Side-chain swaps in a nanobody against a HicB-like antitoxin

The target is a bacterial HicB-like antitoxin domain-containing protein, shown here as what may be a single domain: MKFKAVIRKGEDFGYVAEVPSLPGCVSQGDSIRKAIANIKEAIGLYIEDMKPEEIKKAADSKTELYEIAV

The starting binder is a 124-residue nanobody: QVQLVESGGGLVQAGGSLTLSCVASGRTSSLDAMGWFRQAPGKEREFVAAIILGSGFTNYADSVKGRFTISRDDAKNTVYLQMNSLKPEETAVYYCAAAKKVAVLNRPRYYDYWGQGTQVTVSS

Residues are numbered sequentially along each chain, not by an antibody scheme. All structures and outcomes come from computation, and none has been measured in an experiment.

The site combines strands, loops and a helix. In the starting model, the binder's CDR2 lies against target strand residues R8, V16, E18, V26 and Q28. CDR3 forms backbone hydrogen bonds with target G24 and V26, then reaches the helix, where hydrophobic A42, L45 and Y46 sit among acidic E41, E48 and D49. The starting design is the first lead.

Trial 1. Swapping L to Y at position 105, in CDR3, is predicted to stabilize the complex. Tyrosine keeps leucine's backbone hydrogen bond to target G24 and its packing on V26, and also packs against G24. Glycine leaves the backbone exposed, which plausibly suits a flat ring. Several other contacts shift, with binder K101 gaining a hydrogen bond to target N38. This variant becomes the current lead.

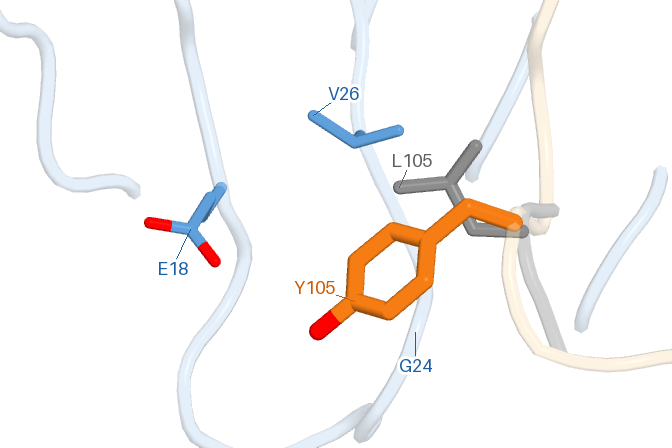
L to Y at position 105 near target E18, G24 and V26, with the old side chain gray, the new one orange and target residues blue. Dashes in these pictures mark polar contacts in a single prediction; the text follows the consensus of the predictions, so the two can differ.

Trial 2. The swap of A to I at position 103, in CDR3, is computed to be unfavorable. Both residues bond to the backbone of target V26 and pack on A42, and isoleucine also reaches L45. The contacts do not explain the loss, although branching close to a hydrogen-bonded backbone may be awkward. Alanine stays.

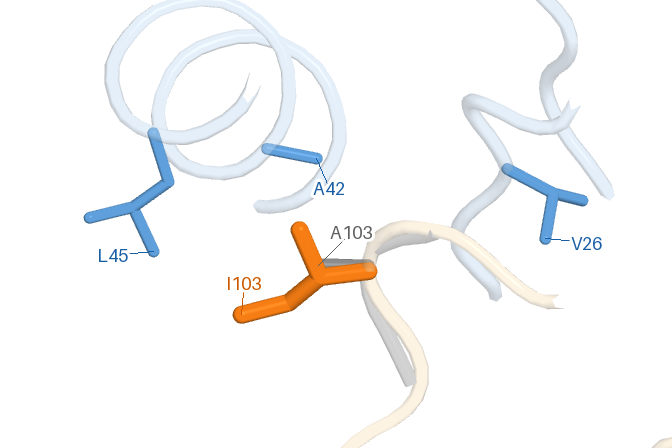
A to I at position 103, with target V26, A42 and L45.

Trial 3. Changing N to Y at position 59, in CDR2, is expected to enhance affinity. Asparagine only grazes target E18, whereas tyrosine packs on it and hydrogen-bonds to both E18 and R8. Its length, and a hydroxyl that can both donate and accept, seem suited to these oppositely charged strand residues. Nearby, binder F57 trades contact with E18 for K9 and G10. The swap is carried forward.

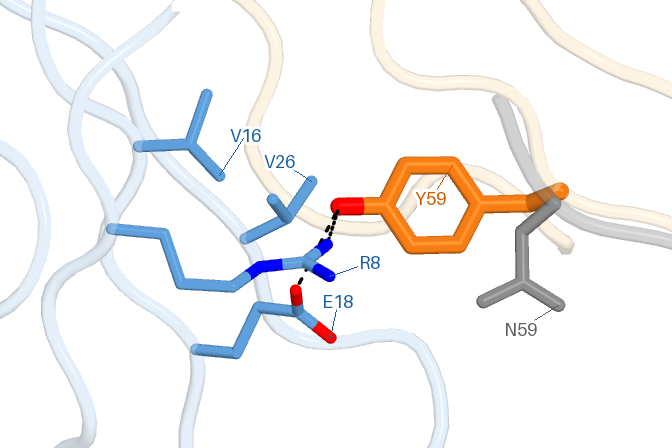
N to Y at position 59, with target R8, V16, E18 and V26.

Trial 4. With F to Y at position 57, in CDR2, predicted affinity is essentially unchanged. Phenylalanine packs on target R8, K9, G10 and V16. Tyrosine retains R8 and V16 but exchanges the other two contacts for a hydrogen bond to the K9 backbone, apparently an even trade. The current lead keeps F57.

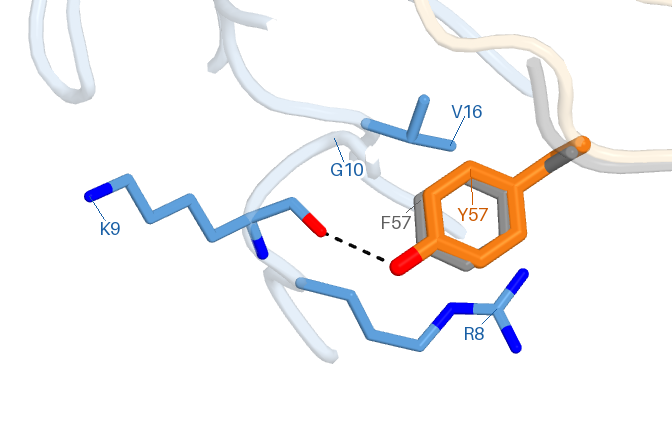
F to Y at position 57, with target R8, K9, G10 and V16.

Trial 5. Two CDR3 swaps, V to D at position 104 and Y to L at position 105, give a large predicted loss. Aspartate still touches target Y46, but puts a charge against a hydrophobic patch on an acidic helix. Leucine gives up the packing on G24, undoing trial 1, and binder Y59 loses its hydrogen bond to E18. Both swaps may contribute, in unknown shares, and neither is kept.

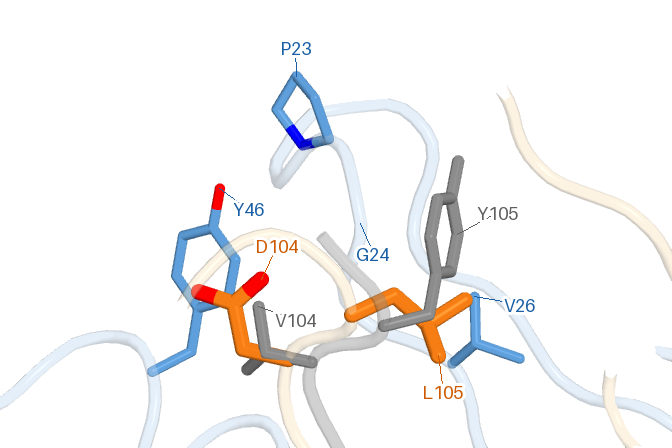
V to D at position 104 and Y to L at position 105, with target P23, G24, V26 and Y46.

Trial 6. The swap of F to L at position 57 underperforms in silico. Leucine packs only on target V16, losing R8, K9 and G10. Hydrophobicity alone seems insufficient here, and the breadth of an aromatic ring is probably needed to span the strand and adjoining loop. F57 remains.

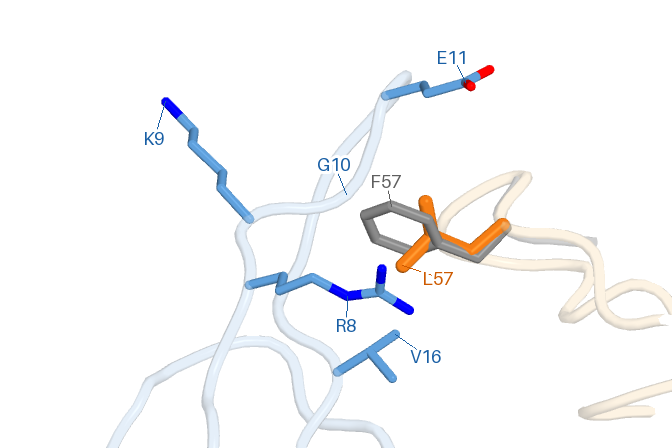
F to L at position 57, with target R8, K9, G10, E11 and V16.

Trial 7. Swapping V to I at position 104 brings a predicted gain. Valine packs on target Y46, while isoleucine, one carbon larger, reaches both L45 and Y46. Fuller coverage of this hydrophobic patch appears to outweigh the loss of a hydrogen bond from binder Y110 to the L45 backbone. I104 joins the current lead.

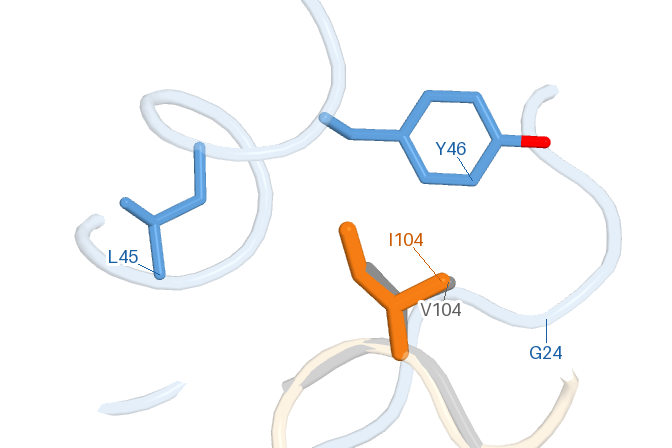
V to I at position 104, with target G24, L45 and Y46.

Trial 8. The swap of A to R at position 103 is computed to be neutral. The backbone bond to target V26 persists, and packing moves from A42 to L45. Arginine forms no salt bridge, despite the acidic helix. A long, flexible side chain is apparently tolerated without adding anything, and alanine is retained.

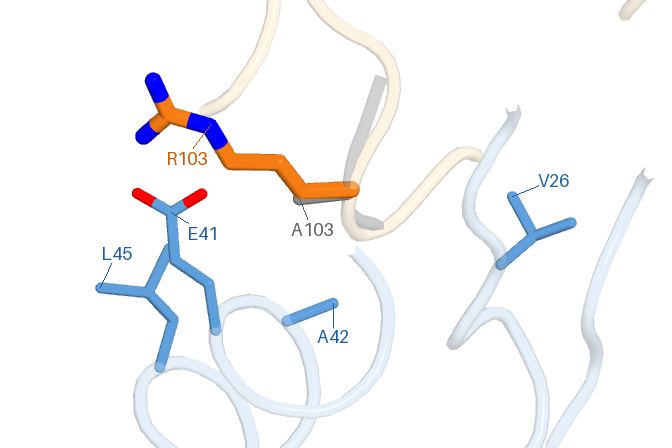
A to R at position 103, with target V26, E41, A42 and L45.

Trial 9. Combining F to Y at position 57 with R to E at position 109, in CDR3, is expected to reduce affinity. Y57 makes the same trade as in trial 4. Position 109 loses its salt bridge to target D49, and the glutamate finds no stable partner. Since Y57 was neutral earlier, charge reversal beside the acidic helix is the likelier cause. The current lead is unchanged.

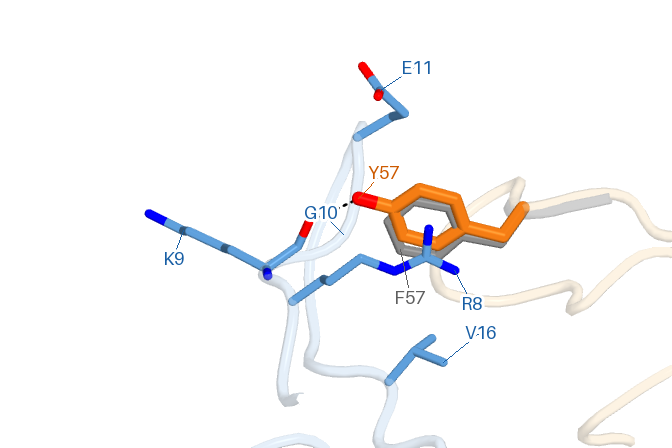
F to Y at position 57, with target R8, K9, G10, E11 and V16.

Trial 10. On its own, F to Y at position 57 neither outperforms nor underperforms the current lead in silico. Tyrosine packs on target R8, K9 and V16 and bonds to the K9 backbone, but loses G10. Binder framework residue R72 also regains a salt bridge to target D12. The swap is not adopted, but it points to E109 as the source of the predicted loss in trial 9.

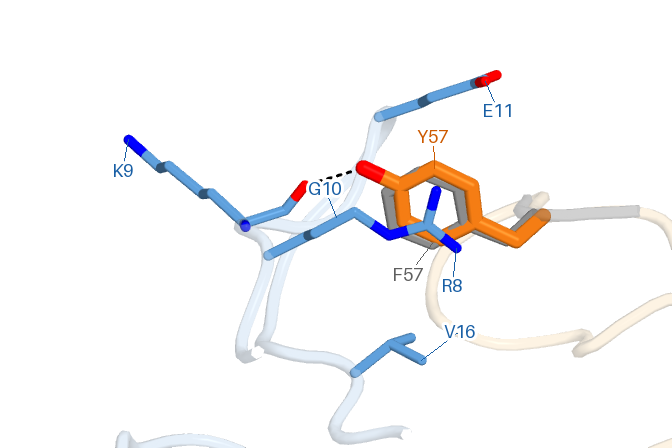
F to Y at position 57, with target R8, K9, G10, E11 and V16.

Trial 11. Changing I to L at position 104 is predicted to destabilize the complex. Leucine keeps target L45 and Y46 and even adds C25, so the contacts offer no explanation. The two residues are isomers, which suggests that shape matters, with isoleucine's branch near the backbone perhaps fitting better. I104 stays.

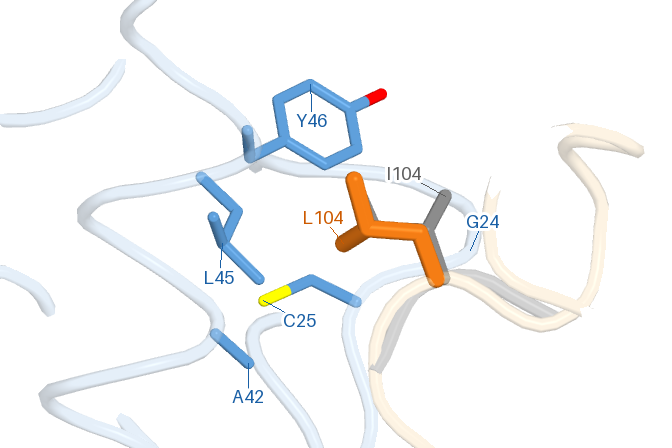
I to L at position 104, with target G24, C25, A42, L45 and Y46.

Trial 12. The swap of A to Y at position 103 makes no appreciable difference to predicted affinity. Tyrosine preserves the contacts with target V26 and A42, packs on E41 and L45, and hydrogen-bonds to E41. However, binder I104 shifts from L45 to G24, so the neighbors may compete for one surface. The current lead keeps A103. Tolerance of tyrosine and arginine argues against bulk alone as the problem in trial 2.

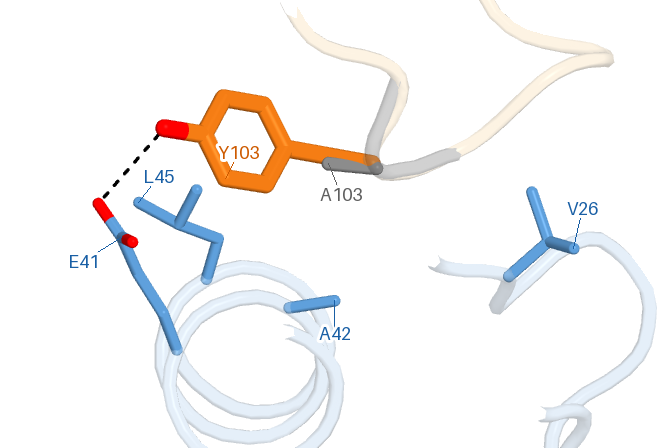
A to Y at position 103, with target V26, E41, A42 and L45.

Trial 13. Swapping Y to F at position 110, in CDR3, leaves the computed stability of the complex about the same. Either ring packs on target L45, and the hydroxyl appears dispensable. Y110 is retained.

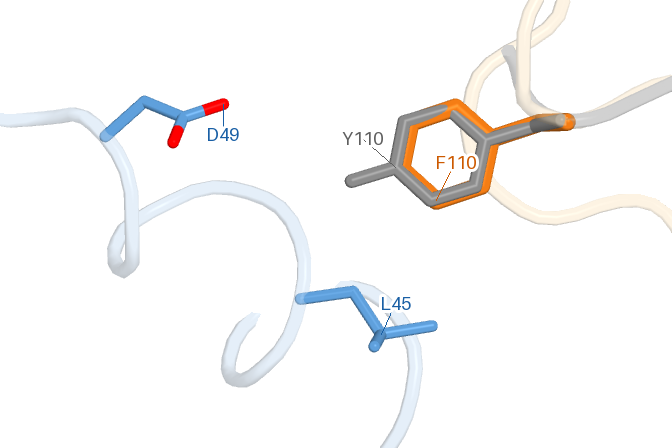
Y to F at position 110, with target L45 and D49.

Trial 14. Together, I to V at position 104 and Y to S at position 110 are computed to be unfavorable. Valine packs on target G24 and Y46, and serine makes no lasting contact, so both positions let go of L45. Uncovering that leucine probably costs more than new polar contacts elsewhere return. Because valine reverses trial 7, serine's own effect is uncertain. Both swaps are dropped.

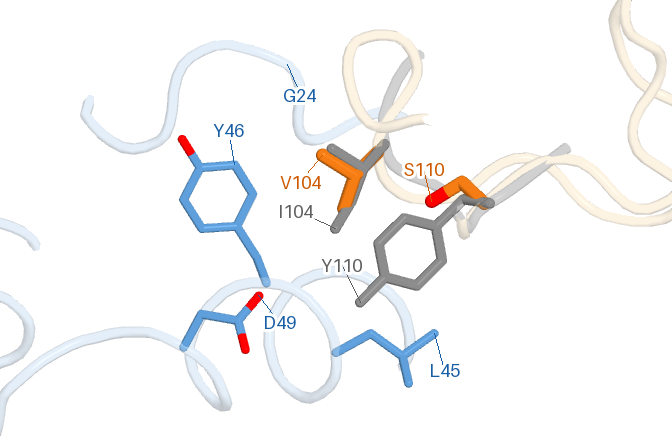
I to V at position 104 and Y to S at position 110, with target G24, L45, Y46 and D49.

Trial 15. Pairing G to Q at position 54, in CDR2, with K to F at position 101, in CDR3, results in a predicted loss. Glutamine packs on target F13, G14 and D30 and makes a backbone hydrogen bond with Q28, where glycine made little contact. Phenylalanine packs along the helix but forfeits lysine's hydrogen bond to N38 and salt bridge to E41. Binder I104 also loses L45. The missing polar contacts could be responsible, although neither swap is tested alone. The current lead stands.

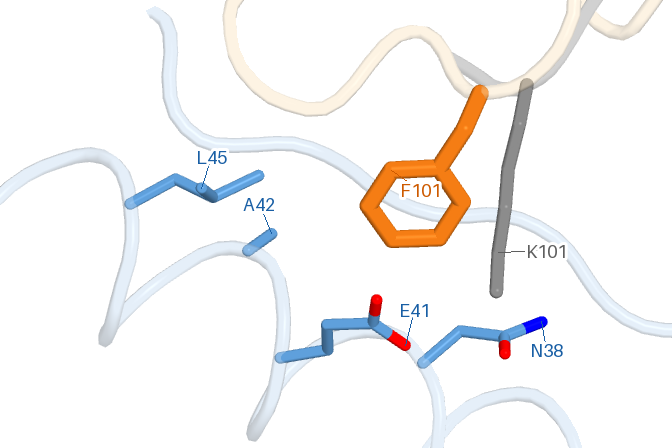
K to F at position 101, with target N38, E41, A42 and L45.

Trial 16. The combination of G to A at position 54 and S to Q at position 55, both in CDR2, outperforms the current lead in silico. Alanine's methyl group packs on target F13. Serine had only a backbone hydrogen bond with Q28, whereas glutamine packs on G10, G14, Y15 and V16 and hydrogen-bonds to Q28 and the Y15 backbone. Binder I52 also gains V16. The pair seems to fill space between loop and strands while satisfying polar groups, though the credit cannot be divided. Both swaps are kept.

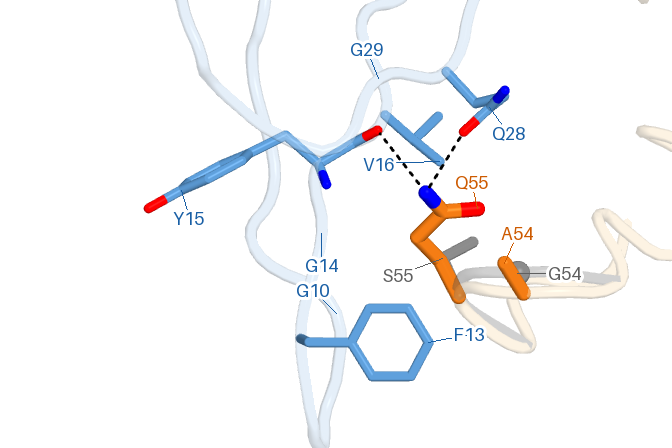
G to A at position 54 and S to Q at position 55, with target G10, F13, G14, Y15, V16, Q28 and G29.

The best design carries A54, Q55, Y59, I104 and Y105. It has a confidently modelled interface and shows a large predicted gain over the start.

Its sequence is: QVQLVESGGGLVQAGGSLTLSCVASGRTSSLDAMGWFRQAPGKEREFVAAIILAQGFTYYADSVKGRFTISRDDAKNTVYLQMNSLKPEETAVYYCAAAKKVAIYNRPRYYDYWGQGTQVTVSS

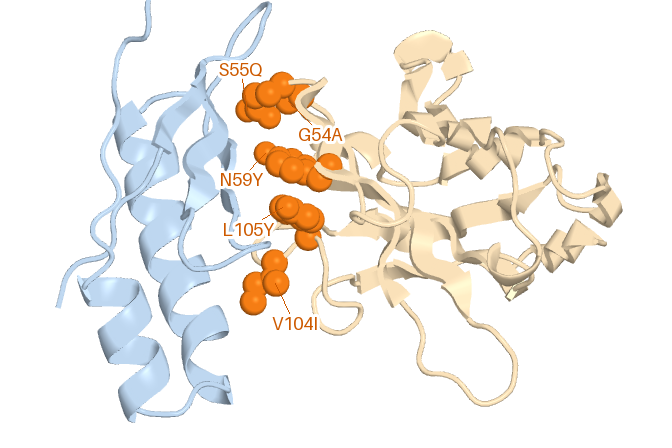
The final complex, with the target pale blue, the binder pale orange and side chains that differ from the start as orange spheres.

On the target's strands and neighboring loop, the predictions favor an aromatic ring at binder position 57 and a tyrosine at 59 that links target R8 and E18. They also favor alanine at 54 together with glutamine at 55. In CDR3, the backbone bonds from positions 103 and 105 to target V26 and G24 persist in every variant tried. Alanine suffices at 103, and tyrosine is preferred to leucine at 105.

On the helix, the predictions favor covering target L45 and Y46 with isoleucine at 104, supported by a ring at 110. Positive charge suits position 109, facing D49, and probably 101, facing E41. They disfavor leucine at 57 or 104, isoleucine at 103 and glutamate at 109. Aspartate at 104, phenylalanine at 101 and serine at 110 are also suspect, although each appears only in a paired swap.